Client: What is the target, and where does the binder sit?

Consultant: It is a bacterial BolA family transcriptional regulator, possibly one domain of it. The site spans a helical surface, neighbouring strands and loops. A 94-residue minibinder meets it mainly through binder helices 4 and 5.

Client: Here is the target sequence: MKPTVELIQNILQKKFHPTELTVRDDKAEHLGHAHQDSGHFTVIIKSPIFQGKTLVEKHRMVYDALGTLMQTHIHALRIQASEK

And here is the starting binder: LPILNKEESKKVNELISLVEKAAKKEISPEYAQDYVEEQGLTKKMVENVVVRIAKVMGKDSEEIQMNYISVLQKVAKEVGMQDKAFDILEKYKN

This is the structural model for those sequences.
Amino acid sequence: MKPTVELIQNILQKKFHPTELTVRDDKAEHLGHAHQDSGHFTVIIKSPIFQGKTLVEKHRMVYDALGTLMQTHIHALRIQASEK
Amino acid sequence: LPILNKEESKKVNELISLVEKAAKKEISPEYAQDYVEEQGLTKKMVENVVVRIAKVMGKDSEEIQMNYISVLQKVAKEVGMQDKAFDILEKYKN
């Protein structure tokens, strides 16, 4: 099974072609040994696709791209999304 | 906004405080989510929180505004109003 971080990275890379993408499991450092993802992630994403979008629209675009992962793998998601 | 009684207003004010602290990374967002569950906040009360924060969060940095949106989505998920919360937030163009 692929780590949830890798699944998120692959989806966002393909959808947004970002100039910068960081995906971090926020609780992995506390677990010492993460055999299942904590469900808590941070996404920092920069893509020209966000040009002309509000902060709320950028959030919704990321949520929509991740789709069912938001119900199955992602318990909490912090997003920092910008065009540059 | 629906009218809140005194007890509802107290819970709404406390949740607003927790959301603000979480957006500023002073506490974990789970504290706000847990408060909603433990204190039995309703969709009416969570809607009030979303509207009040949407009206004022624009004065904070974009990083903190993004954090607000993320925390509010987590809180809204607890009462099943994620889409409505987005719609409210978009009304204020954040």

How are its mutants judged?

Consultant: Structures and effects on binding all come from computer modelling, not measurement. Each mutant is compared with the parent sequence, meaning the best binder so far.

Client: What does K93R do in the binder's tail loop?

Consultant: Predicted binding is about the same, so Lys93 stays. Lysine only grazes target Thr54, whereas arginine rests against it. Binder Glu90 gains a hydrogen bond to that threonine, but loses its salt bridge to target Arg60 and nears the like-charged target Glu57. These effects may cancel.

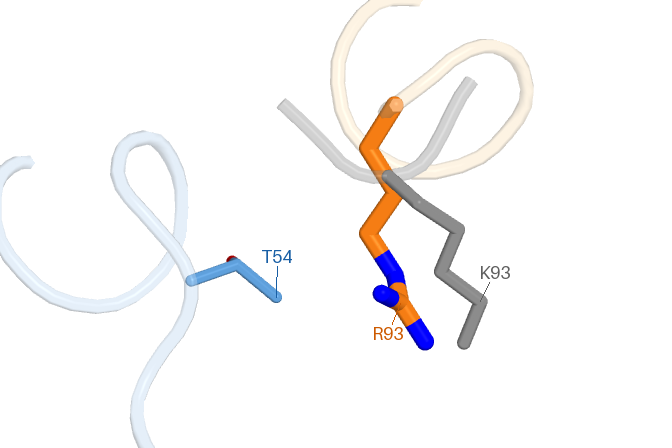
K93R beside target Thr54, with the old side chain gray, the new one orange and the target's residues blue. Only one of the repeated predictions is pictured each time, with dashes for its possible hydrogen bonds; the description keeps to bonds found in a majority of the models.

Client: What about P29T with E30A, in helix 2?

Consultant: This mutant is predicted to bind far better and becomes the parent sequence. Binder Pro29 has no lasting contact, but threonine leans on target Arg78. Alanine gives up glutamate's hydrogen bond to target His40 while still touching it, and binder Asp34 now bonds to that histidine. Binder Gln33 also reaches target Ala76 and Leu77. Helix 2 seems to fit more snugly, though neither change can be credited alone.

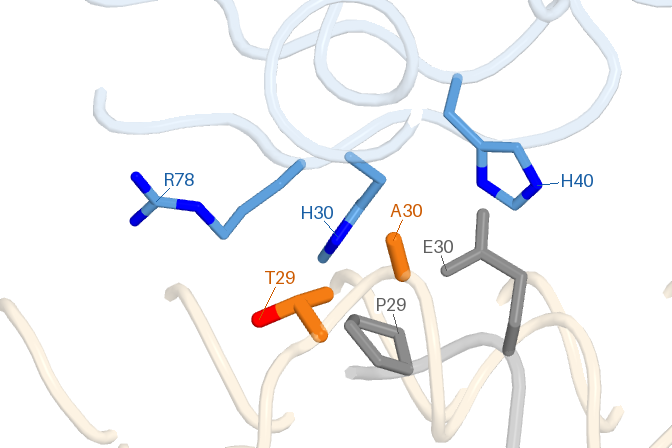
P29T and E30A with target His30, His40 and Arg78.

Client: And D34F in helix 2 with M66F in helix 4?

Consultant: The pair is predicted to bind worse. Binder Phe34 lies against target His40 but cannot replace aspartate's hydrogen bond. Binder Phe66 keeps methionine's contacts with target Leu55, His59, Gln80 and Ala81, adding Lys58. The lost polar bond may outweigh the extra packing, but either change could be responsible.

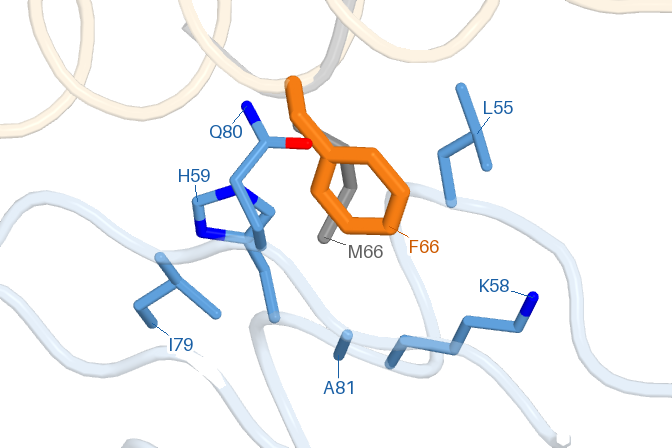
M66F among target Leu55, Lys58, His59, Ile79, Gln80 and Ala81.

Client: How does S28A fare, in the loop before helix 2?

Consultant: It is predicted to bind far more weakly. Serine has no stable target contact, and alanine touches target Glu29. However, the helix 2 packing disappears: binder Thr29, Ala30 and Gln33 leave target Arg78, His40 and Ala76, respectively. Serine often caps the start of a helix, so it may position this one.

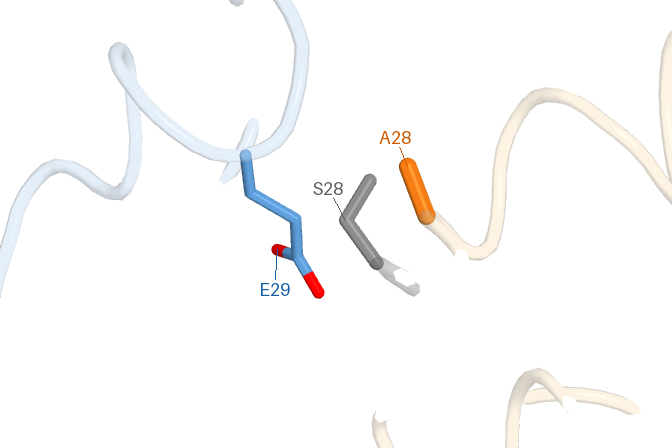
S28A beside target Glu29.

Client: What happens with D83S in helix 5?

Consultant: Much weaker binding is predicted. Aspartate makes a salt bridge and a backbone hydrogen bond to target Arg60, which the neutral serine hardly reaches. The helix 2 packing goes too. A negative charge probably helps seat this parent sequence.

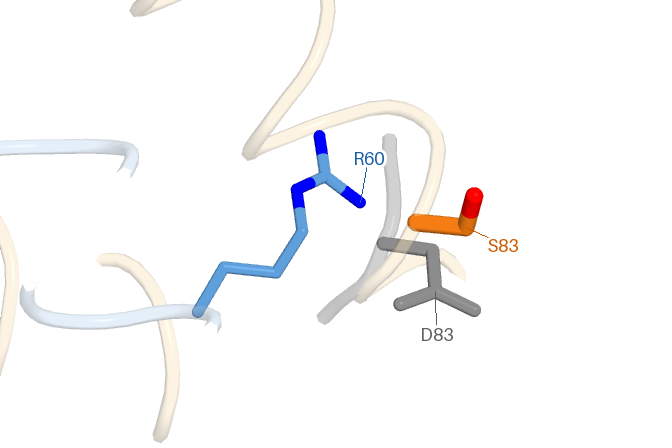
D83S beside target Arg60.

Client: Suppose S70E in helix 4 comes with D87Y in helix 5?

Consultant: That mutant is predicted to bind far worse, with no reliable placement on the target. In the parent sequence, Ser70 hydrogen-bonds to target His59 and the backbone of target Ile79, while binder Asp87 pairs with target Arg60. Crowding by glutamate or loss of that salt bridge could be the cause.

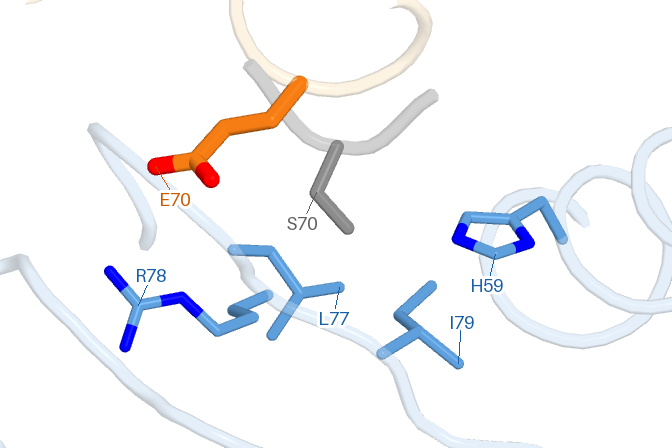
S70E with target His59, Leu77, Arg78 and Ile79.

Client: What of D34N together with Q65R in helix 4?

Consultant: This combination is predicted to bind more weakly. Asparagine loses aspartate's hydrogen bond to target His40, while arginine lies against target Leu55 as glutamine does. The binder shifts and sheds its helix 2 packing, and the two changes cannot be separated.

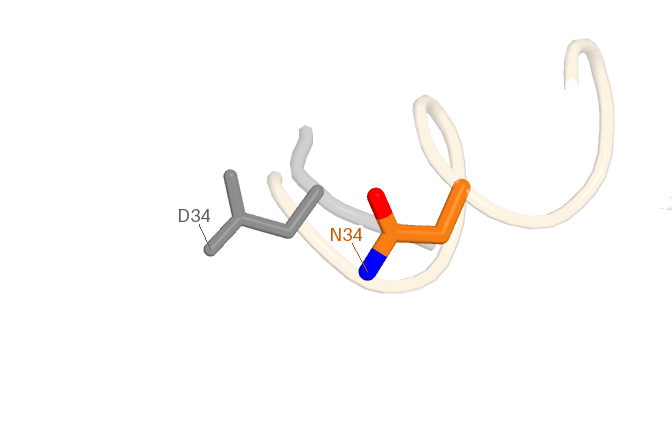
D34N, with no target residue near enough to draw.

Client: How about F86L in helix 5?

Consultant: The mutant is predicted to bind more tightly, so Leu86 joins the parent sequence. Phenylalanine touches target Val56, His59, Arg60 and Tyr63, and leucine keeps all but His59. No new contact explains the gain, though a smaller hydrophobic side chain may fit this patch more easily.

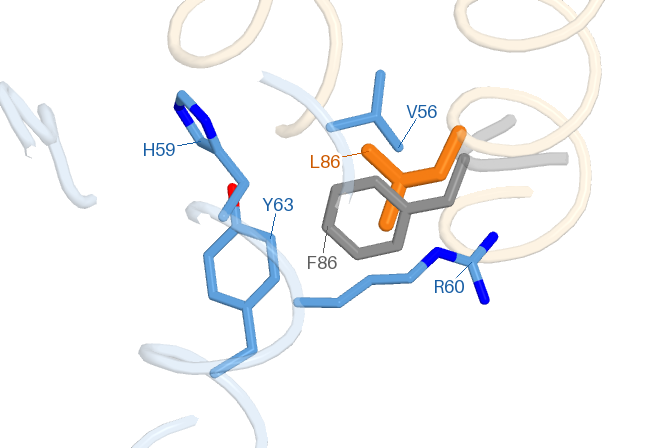
F86L among target Val56, His59, Arg60 and Tyr63.

Client: And D34S with V56I, in the binder's helices 2 and 3?

Consultant: Predicted binding is far worse. In this parent sequence, Asp34 forms a salt bridge with target Lys27 and a hydrogen bond to target His40. Serine makes neither, and the helix 2 packing is lost. Binder position 56 has no persistent target contact either way, though isoleucine could disturb the fold.

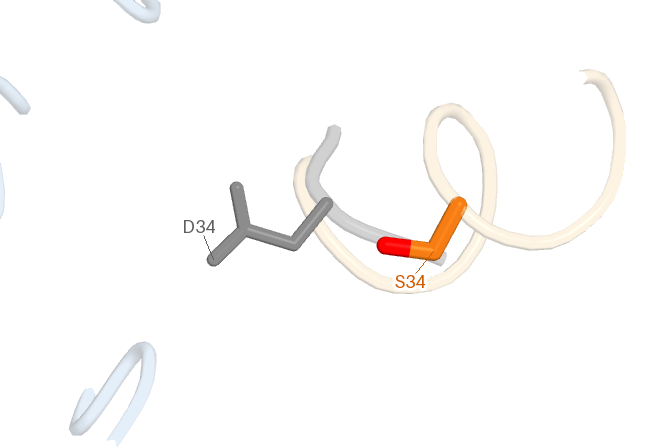
D34S, with no target residue within drawing distance.

Client: What does L89F do in helix 5?

Consultant: It is predicted to bind much more weakly. Leucine only brushes target Val56, and phenylalanine presses against it. Yet binder Ile69 loses its contact with that valine, and binder Asp34 its bridge to target Lys27. The ring may upset neighbouring packing.

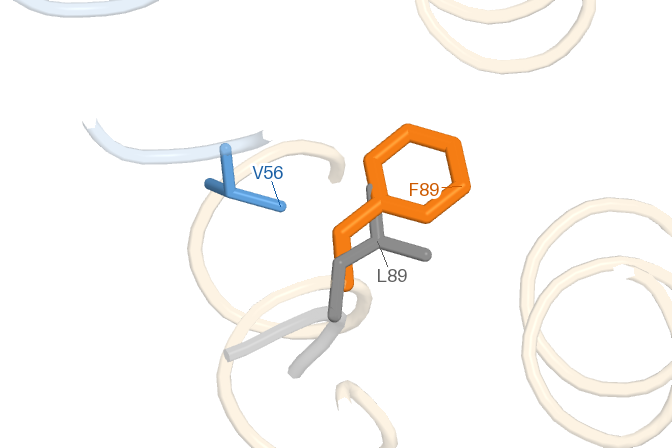
L89F beside target Val56.

Client: And L89V at the same position?

Consultant: Valine is also predicted to bind far worse. It too gains contact with target Val56, while the helix 2 packing vanishes. Since both larger and smaller residues fare badly, leucine's particular shape may support the binder's own structure.

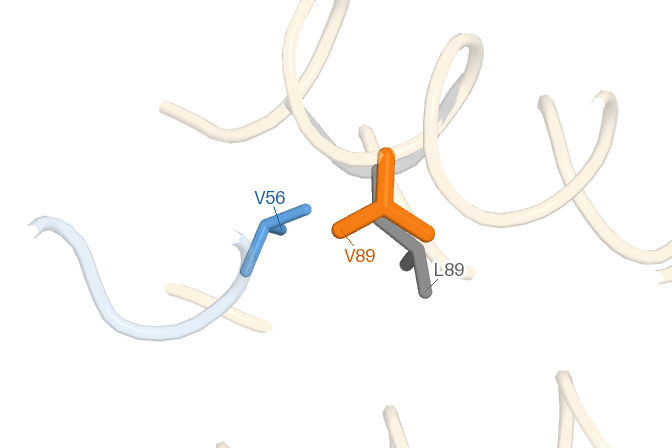
L89V beside target Val56.

Client: What happens with D34L alone?

Consultant: Binding is predicted to be far weaker. Leucine merely skims target Leu31, forfeiting aspartate's bonds to target Lys27 and His40 along with the helix 2 packing. This isolates binder position 34 and suggests that its carboxylate helps hold the helix in place.

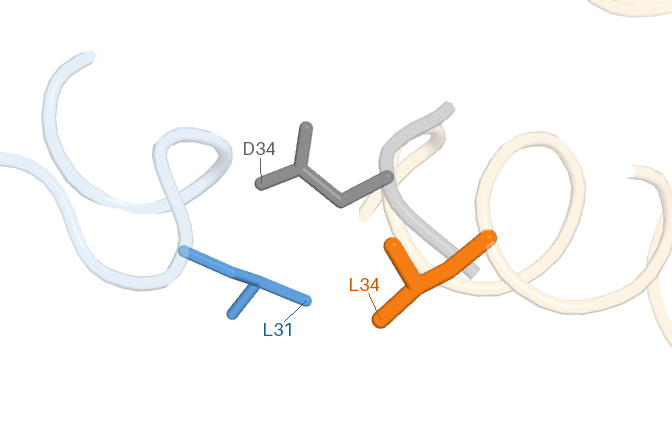
D34L near target Leu31.

Client: How does S70Y fare?

Consultant: It is predicted to bind worse. Tyrosine lies across target Ala76, Leu77 and Arg78, but lacks serine's hydrogen bonds to target His59 and Ile79. The binder moves and loses its helix 2 packing, which suggests too little room for the ring.

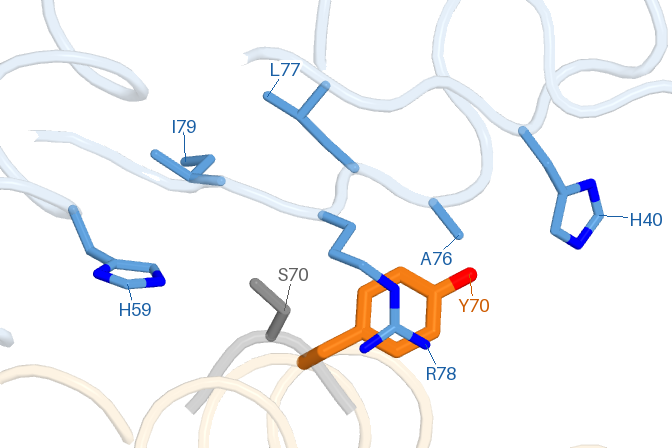
S70Y with target His40, His59, Ala76, Leu77, Arg78 and Ile79.

Client: What about S70G with Q73Y, both in helix 4?

Consultant: The pair is predicted to bind about equally well and is not kept. Glycine loses serine's hydrogen bonds, while tyrosine, like glutamine, rests on target Tyr63. The usual helix 2 packing goes, but binder Lys25, Gln33 and Glu63 gain contacts with target Arg78, His75 and Gln80, respectively, perhaps compensating.

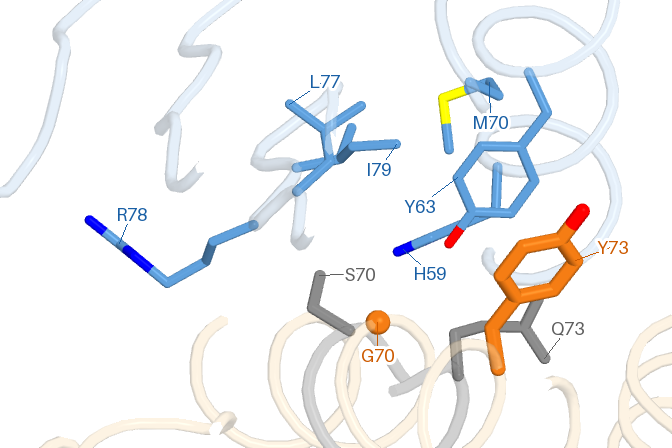
S70G and Q73Y with target His59, Tyr63, Met70, Leu77, Arg78 and Ile79.

Client: And L86D?

Consultant: This mutant is predicted to bind far more weakly, and no dependable bound arrangement emerges. Leucine nestles among target Val56, Arg60 and Tyr63. Burying a charge there is probably costly, even beside an arginine.

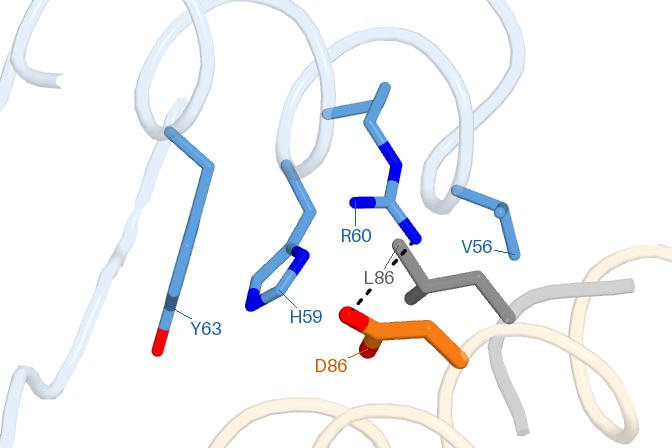
L86D with target Val56, His59, Arg60 and Tyr63.

Client: What if Q73Y is paired with its neighbour K74A?

Consultant: That mutant is predicted to bind better, and both changes are carried forward. Tyrosine keeps the contact with target Tyr63, while alanine trades lysine's contact with target His75 for target Ala76. The backbone of binder Ala22 gains a hydrogen bond to target Arg78, although binder Asp34 loses its salt bridge. Aromatic packing and a smaller neighbour may improve the fit, but neither change appears alone.

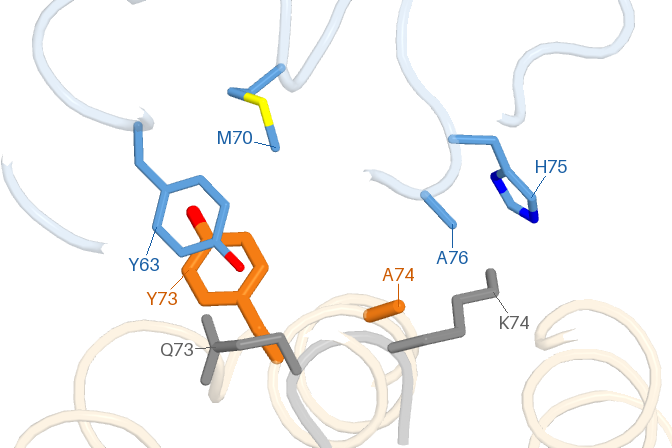
Q73Y and K74A with target Tyr63, Met70, His75 and Ala76.

Client: How about I27V, in the loop before helix 2, with M66S?

Consultant: Predicted binding is essentially unchanged, so the parent sequence stands. Valine, like isoleucine, scarcely reaches target Arg78. Serine keeps the backbone hydrogen bond to target His59 but loses methionine's broad packing. The contacts do not explain why that costs so little.

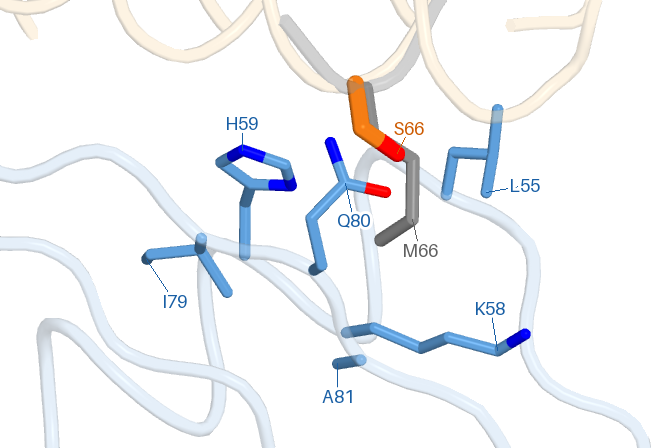
M66S among target Leu55, Lys58, His59, Ile79, Gln80 and Ala81.

Client: Which design comes out best overall?

Consultant: The one carrying P29T, E30A, Q73Y, K74A and F86L, which is predicted to bind far better than the start, with a confidently modelled interface.

Its sequence is: LPILNKEESKKVNELISLVEKAAKKEISTAYAQDYVEEQGLTKKMVENVVVRIAKVMGKDSEEIQMNYISVLYAVAKEVGMQDKALDILEKYKN

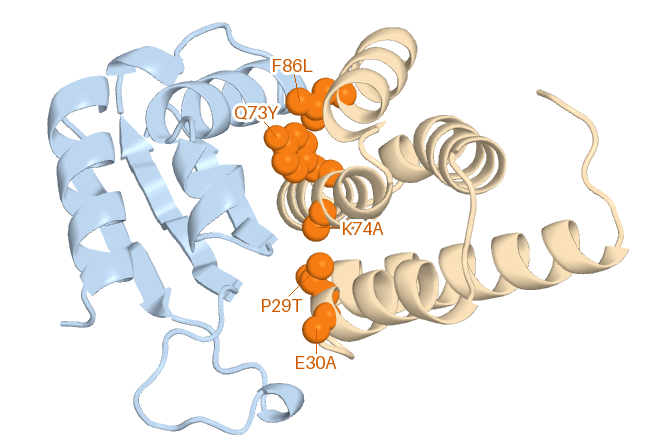
The final complex, with the target pale blue, the binder pale orange and side chains that differ from the start as orange spheres.

Client: So what does this target want from a binder?

Consultant: The predictions favor helix 4 lying across target Leu55, His59, Tyr63 and the adjoining strand, with a small residue at binder position 70 and the Tyr73 and Ala74 pair. Binder Met66 touches much of this surface but appears replaceable. On helix 5, they favor hydrophobic Leu86 against target Val56 and Tyr63, with acidic residues at 83 and perhaps 87 near target Arg60. On helix 2, they favor compact Thr29 and Ala30 together, facing target Arg78 and His40, plus binder Asp34. They argue against bulk at binder position 70, a negative charge at 86, and replacing Ser28 or Leu89, which seem to matter despite hardly touching the target.